# Shaping a minibinder against the ribosomal silencing factor RsfS

RsfS is a bacterial protein that keeps the two ribosomal subunits from joining. The version targeted here came from Halobacteroidaceae, and its site combined a largely hydrophobic face of strands and loops with an adjoining helix and charged edges.

Target sequence: MELGDVETNKLAKKIASAAAKKAEDLLVLDMREITTLADYFIICSGSSTPHVRAILNAIGDDLEEEVRPVRKEGTDNNRWIVLDYADVIVHIFHQEEREHYNLEKLWGDAKEVSWQDL

Starting binder, 94 residues: SEEEKKELREEYKEWKMDFLKNMIEAAKEEESEGIPMPGGIALKFIVVHMAKDDKEFARELIKILRDALNDPNISPRLRKAIEEAIKELEKILQ

Structure prediction before any mutation:
Amino acid sequence: MELGDVETNKLAKKIASAAAKKAEDLLVLDMREITTLADYFIICSGSSTPHVRAILNAIGDDLEEEVRPVRKEGTDNNRWIVLDYADVIVHIFHQEEREHYNLEKLWGDAKEVSWQDL
Amino acid sequence: SEEEKKELREEYKEWKMDFLKNMIEAAKEEESEGIPMPGGIALKFIVVHMAKDDKEFARELIKILRDALNDPNISPRLRKAIEEAIKELEKILQ
Repeated sequence: MELGDVETNKLAKKIASAAAKKAEDLLVLDMREITTLADYFIICSGSSTPHVRAILNAIGDDLEEEVRPVRKEGTDNNRWIVLDYADVIVHIFHQEEREHYNLEKLWGDAKEVSWQDL
Repeated sequence: SEEEKKELREEYKEWKMDFLKNMIEAAKEEESEGIPMPGGIALKFIVVHMAKDDKEFARELIKILRDALNDPNISPRLRKAIEEAIKELEKILQ
């Protein structure tokens, strides 16, 4: 395990831990053998747009002093928020959008990981 | 059988192309109602993953994305997202 992998795993674990405080259906995918664009995807859901915003805020509150996303999208309507932490990409969905887009099927060849073991 | 596995892979490619077309059409509808979809981050990760290292399929995905740019009514945000996705796919062709 290389040093860069340790820091990325710690980042993914911290983000997943923060999201898990509020999120439903949290899923962490190991993307390292799938793409060069990111090491992990974190996918999770809220049951309403205020719930999606609460998940976003929980992540921000835990991470803001250490690391900020390079880019974020979707915060205008809170139905599909993407947080780009470079090596870790977070998808926060309203449940309707998660079912509609079904990203789990798209990345069905990626390995699901237990974030607690990171 | 290997023939059945090949047919399933081709059906999956067709599903991916339909997914991309439908996602772009949904994005146009949401923006016409003033609700933007997530832009270039989501789209580029989706199409790069769809293509993986398949250059011929990457060209098919680029064709779909370029055809979408021909719609004069797409928003600047959606246009930029599509252009970023094409740029990432073109790296696969290098």

The binder's first helix lay against target Tyr101, Lys105 and Leu106. A loop then crossed target Trp80, and the second helix ran from target Arg71 and Glu73 to Leu106 and Trp107. Each trial altered the best design so far, called the baseline, and was compared with it. All structures and outcomes described here are model predictions, untested by experiment.

## The binder's second helix and its flanking loops

In trial 1, P38A+V48I left predicted binding about the same, and the baseline stayed. Binder Ala38 rested on target Trp80 as the proline had, while Ile48, like the valine, only grazed target Leu37. Both changes exchanged one nonpolar side chain for another with the same partner, which may explain the indifference.

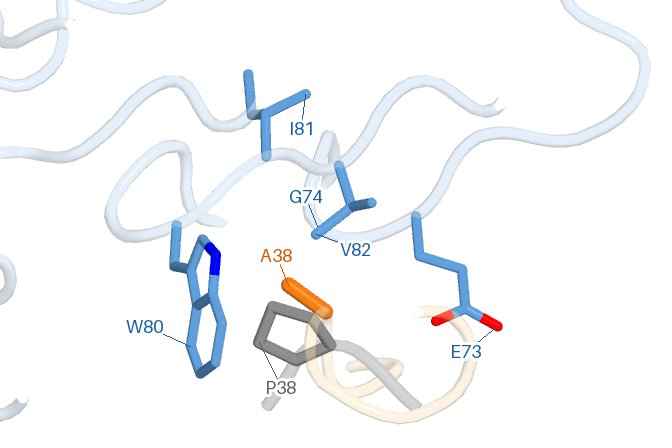
P38A beside target Glu73, Trp80 and Val82, with the old side chain gray, the new one orange and target residues blue. The close-ups each come from a single predicted structure, whose polar contacts are dashed; the text goes by what most predictions agree on, which may be fewer bonds.

Trial 2, K52E+R77L, also ranked level with the baseline and was not kept. Binder Lys52 had formed a salt bridge with target Asp109, and glutamate put two negative charges close together instead. Binder position 77 had no stable target contact with either side chain. That a charge reversal was tolerated suggests this bridge contributed little.

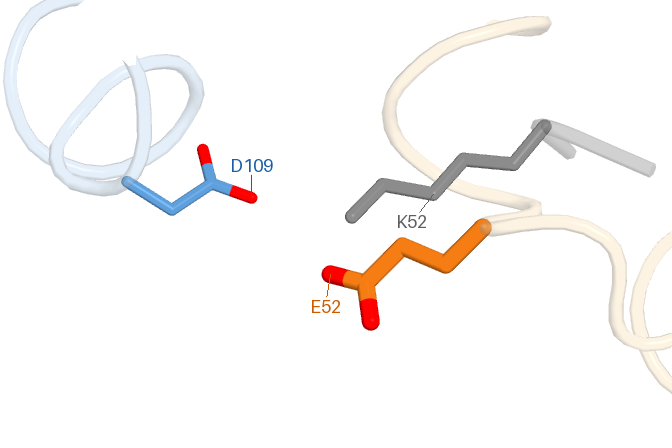
K52E next to target Asp109.

## The hydrophobic surface from target Leu37 to Leu106

With F19Y+F45L in trial 3, the modelled interface improved, and both changes entered the baseline. Binder Tyr19 kept the ring contact with target Tyr101, added a hydrogen bond to that residue's backbone and reached target Leu106. Binder Leu45 retained target Leu37 and Ile89 but gave up the phenylalanine's contacts with Ala38 and Phe41. The added hydroxyl offers a plausible explanation, although neither change was tested alone.

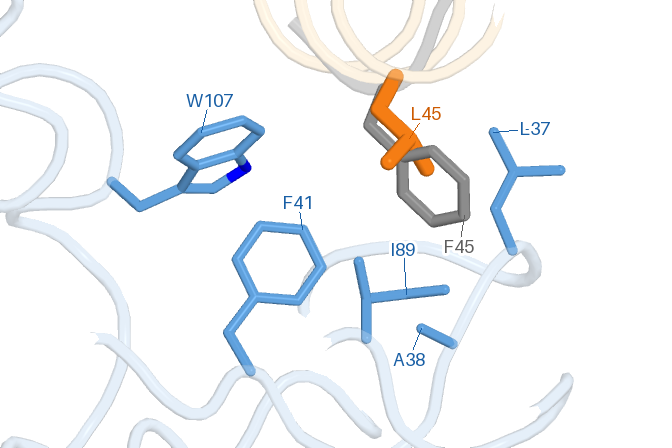
F45L among target Leu37, Ala38, Phe41, Ile89 and Trp107.

M50K, in trial 4, made predicted binding much weaker and was rejected. Binder Met50 had lain against target Leu106. The variant could not be placed reliably on the target, so its contacts are unknown. A likely difficulty was that a charged amine pays for shedding water, and a leucine neighbor offers it no polar partner in return.

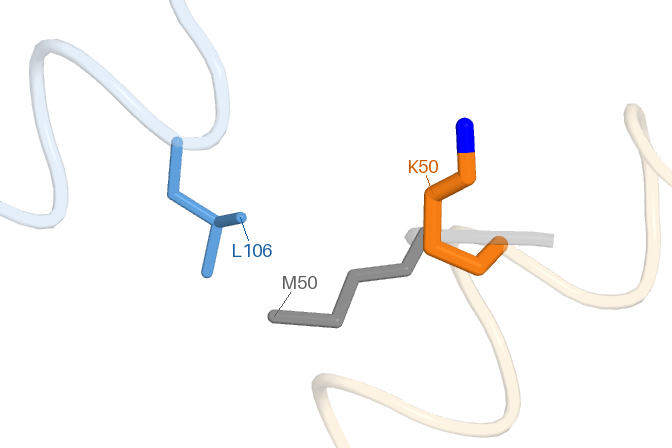
M50K near target Leu106, with the variant overlaid on the earlier design's pose.

Trial 5 brought K16Y+A26S, and computed binding went up, making this the baseline. Where binder Lys16 had only brushed target Leu106, Tyr16 settled against it. At binder position 26, a marginal contact shifted from target Tyr101 to His100. An aromatic ring covering more of the leucine could account for the gain, but the serine's share cannot be separated out.

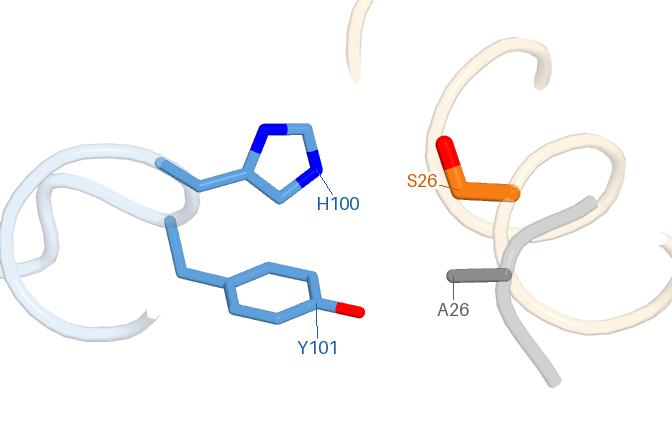
A26S beside target His100 and Tyr101.

The L45Y variant of trial 6 ranked far lower and was dropped. Binder Leu45 had by now been touching target Leu37, Phe41, Ile89 and Trp107. Tyrosine kept the first three and hydrogen-bonded to the backbone of Leu37, but lost Trp107. Its bulk and polar tip probably suited this greasy pocket poorly: a new hydrogen bond does not necessarily repay the cost of burying a hydroxyl.

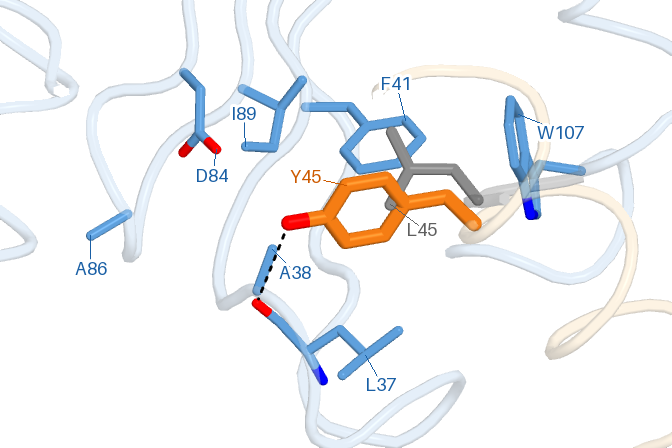
L45Y surrounded by target Leu37, Phe41, Asp84, Ile89 and Trp107.

In trial 7, I41L+H49W weakened predicted binding, so the baseline stood. Binder Leu41 reproduced the isoleucine's contacts with target Arg71, Glu73 and Val82. Binder Trp49 still met target Leu106 and Trp107 and added Ile34, but lacked the histidine's hydrogen bonds to the Leu106 backbone and to Trp107. Losing those bonds may have outweighed the larger ring's extra surface, though I41L could also have contributed.

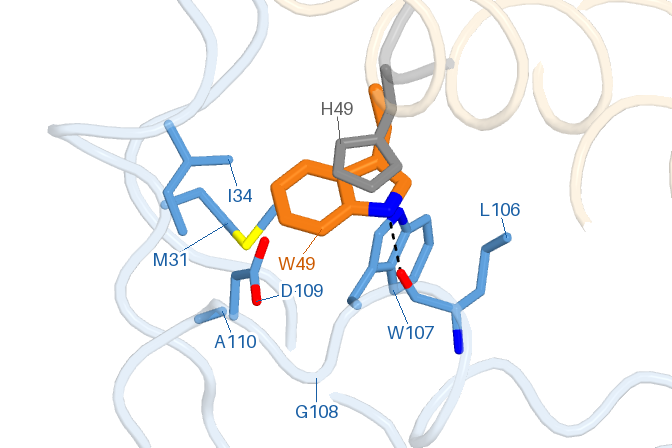
H49W near target Ile34, Leu106 and Trp107.

## Around target Trp80 and Arg71

The modelled interface deteriorated sharply with M23R+E84Q in trial 8, and the pair was discarded. Binder Met23 had nestled against target Trp80 and Tyr101, and binder Glu84 had formed a salt bridge with target Arg71. No dependable arrangement of the complex emerged for the variant. The cause could have been a bulky charge in a nonpolar contact, the removal of the arginine's partner, or both.

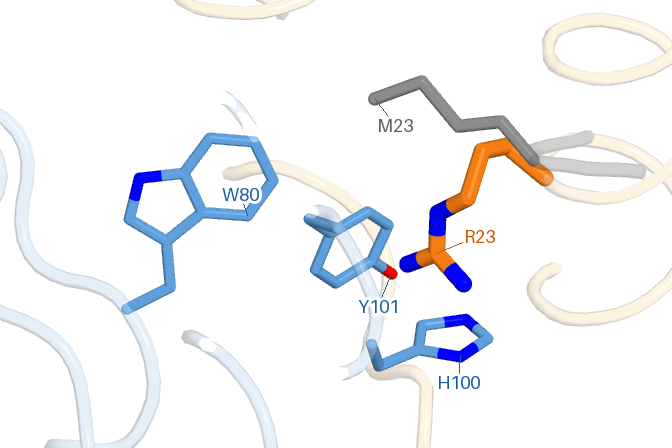
M23R superimposed on the earlier design's pose, beside target Trp80, His100 and Tyr101.

Trial 9, G39A+K44E, gave stronger predicted binding and was carried forward. Binder Lys44 had held a positive charge near target Arg71, and Glu44 turned that repulsion into a salt bridge. Binder Ala39 skimmed target Glu73 as the glycine had, although alanine generally stabilizes a helix better. Either effect may have helped. Elsewhere, binder Met23 lost its contacts with target Trp80 and Tyr101, while binder Ser26 gained one with Tyr101.

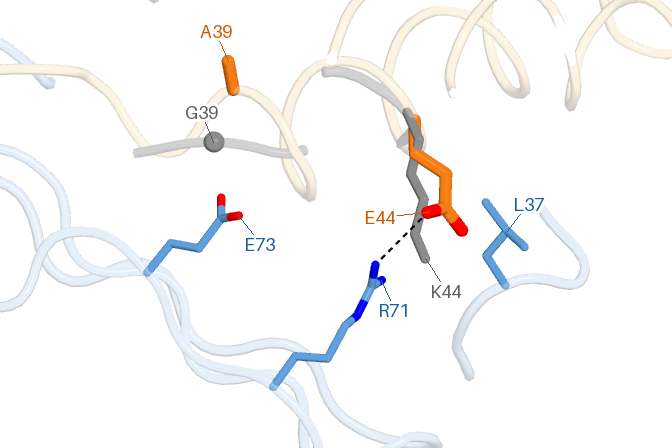
G39A+K44E with target Leu37, Arg71 and Glu73.

## Against target Leu106 and Trp107

I46L sent computed binding down steeply in trial 10 and was not retained. Binder Ile46 had touched both target Leu106 and Trp107, whereas leucine reached only Leu106. The two side chains are equal in size and differ in where they branch, so the result suggests that this position depended on shape as well as hydrophobicity.

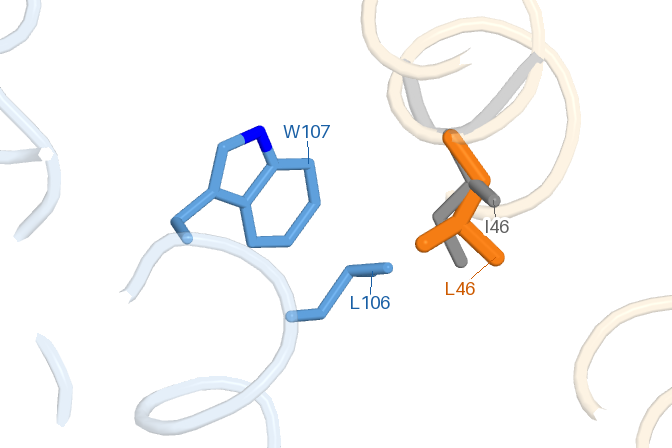
I46L facing target Leu106 and Trp107.

Trial 11 repeated M50K on the newer baseline, where it again ranked far lower and was rejected. Binder Met50 had been only lightly touching target Leu106. Lysine contacted Leu106 and Trp107, hydrogen-bonded to the Leu106 backbone and formed a salt bridge with target Asp109. However, binder His49 lost its hydrogen bond and packing with Leu106, and binder Ile46 lost Trp107. The lysine apparently gained its contacts at its neighbors' expense, perhaps while also paying to bury its charge.

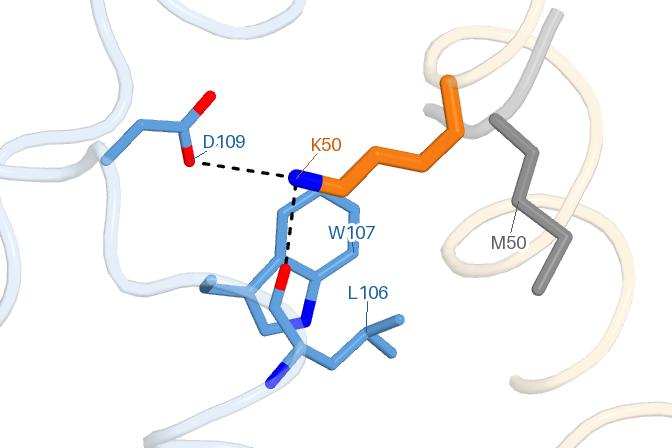
M50K alongside target Leu106, Trp107 and Asp109.

## The aromatic patch at target Trp80 and Tyr101

In trial 12, A42V improved the modelled interface and joined the baseline. Binder Val42 sat on target Trp80 as the alanine had, and binder Met23 regained contact with target Tyr101. Valine's two additional methyl groups probably filled spare room beside the tryptophan ring, giving a closer fit to the same partner.

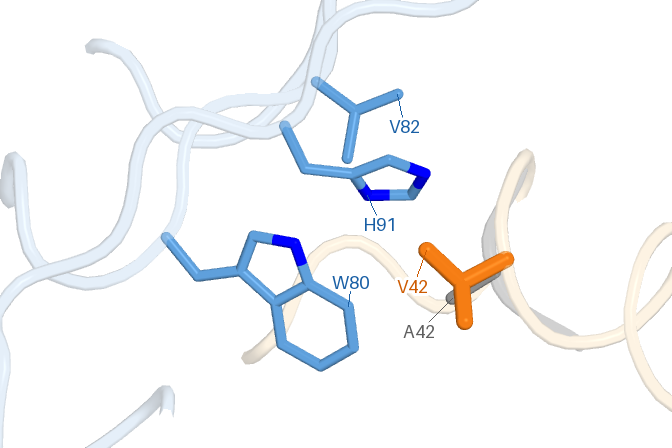
A42V beside target Trp80, Val82 and His91.

Predicted binding was weaker with M37L in trial 13, so the methionine stayed. Both side chains at this binder loop position contacted target Trp80 and Tyr101. Nearby, though, binder Ser26 stopped packing against target His100, and binder Glu30 against Tyr101. The flexible, unbranched methionine may have accommodated these neighbors more easily.

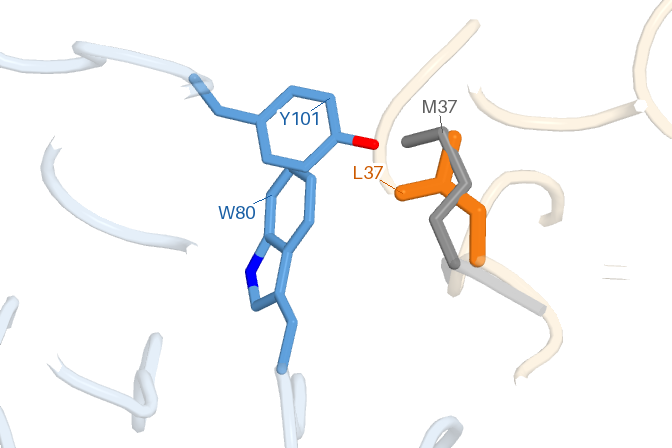
The binder's M37L against target Trp80 and Tyr101.

Trial 14, E30D, lowered computed binding and was set aside. Like binder Glu30, aspartate hydrogen-bonded to target Tyr101 and lay near the similarly charged target Glu97, but it no longer packed against the tyrosine. The salt bridge from binder Lys52 to target Asp109 also disappeared. Glutamate's extra methylene plausibly mattered, since charged side chains also supply nonpolar surface.

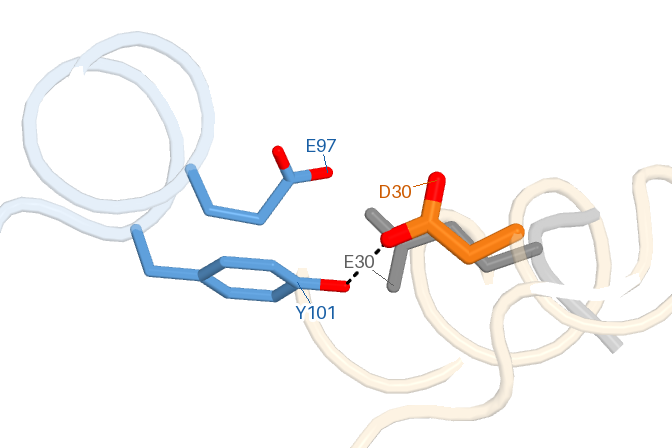
E30D near target Glu97 and Tyr101.

With V42N in trial 15, the modelled interface deteriorated greatly, and valine remained. Binder Asn42 still touched target Trp80, but binder Met23, Ser26 and Ile41 lost packing with target Tyr101, His100 and Lys72, respectively. Asparagine is close to valine in size, so polarity was the likelier problem. Together with the gain from alanine to valine, this points to a space best filled by hydrocarbon.

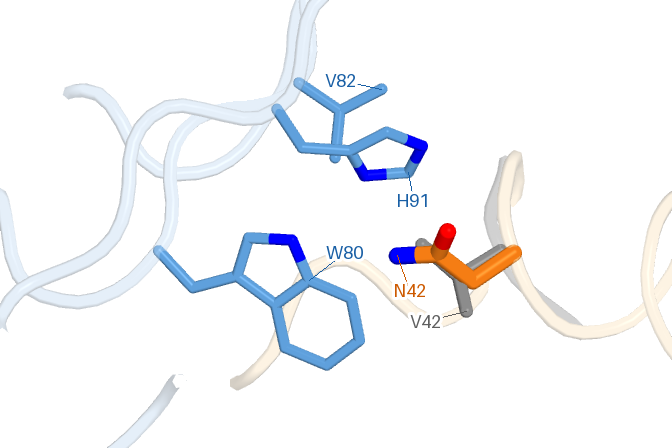
V42N with target Trp80, Val82 and His91.

## The edge at target Asp109

In trial 16, Y12R ranked higher and became the baseline. Binder Tyr12 had made no lasting target contact, whereas Arg12 formed a salt bridge with target Asp109, and the bridge from binder Lys52 was lost. Given how little the lysine seemed to matter in trial 2, arginine on the first helix may have been a better-placed partner for this aspartate.

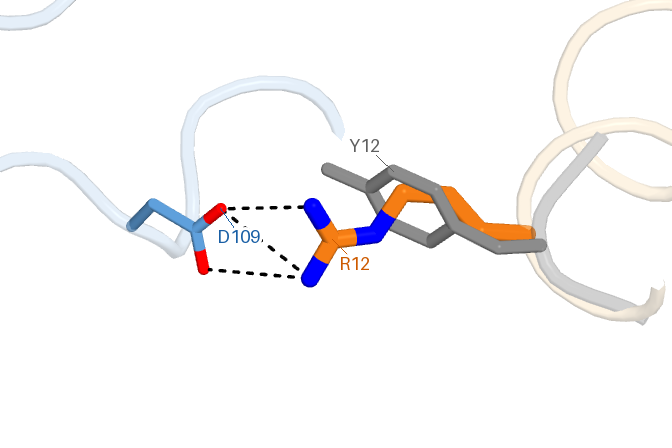
Y12R next to target Asp109.

## What RsfS wants from a binder

The best design overall came from trial 16 and carried Y12R+K16Y+F19Y+A26S+G39A+A42V+K44E+F45L. It ranked far higher than the starting binder, and its interface was predicted with confidence.

Final sequence: SEEEKKELREERKEWYMDYLKNMIESAKEEESEGIPMPAGIVLELIVVHMAKDDKEFARELIKILRDALNDPNISPRLRKAIEEAIKELEKILQ

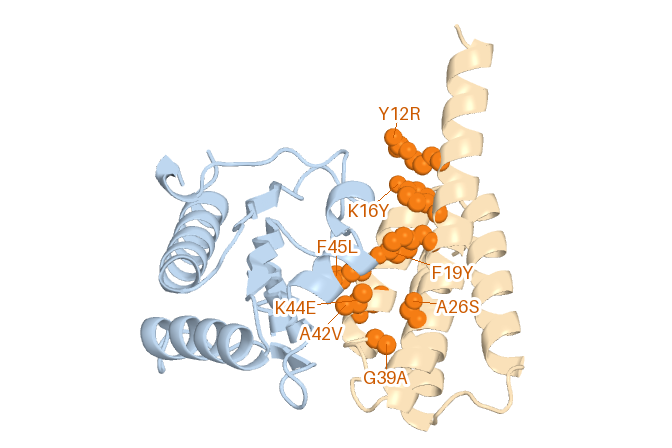
The whole final complex, with the target pale blue, the binder pale orange and side chains that differ from the start as orange spheres.

The predictions favored a closely fitted nonpolar center: binder Val42 on target Trp80, binder Met37 across target Trp80 and Tyr101, binder Leu45 against target Leu37 and Trp107, and binder Ile46 on target Leu106 and Trp107. Binder position 50 fared far better with methionine than with lysine, even when its contact was light.

Around that center, the favored designs covered target Leu106 with binder Tyr16 and Tyr19, and hydrogen-bonded to the target backbone through binder Tyr19 and His49, although the evidence for these came from paired changes. Binder Glu30 had the length to lie against target Tyr101. At the edges, the predictions favored complementary charges: binder Arg12 for target Asp109 and, again from a paired change, binder Glu44 for target Arg71.

The predictions argued most strongly against polar or charged replacements at binder positions 42, 45 and 50, and against altered branching at 46. They also disfavored leucine at binder position 37 and a shorter acid at 30. On this surface, an extra hydrogen bond or salt bridge is best avoided when it comes at the expense of the nonpolar fit.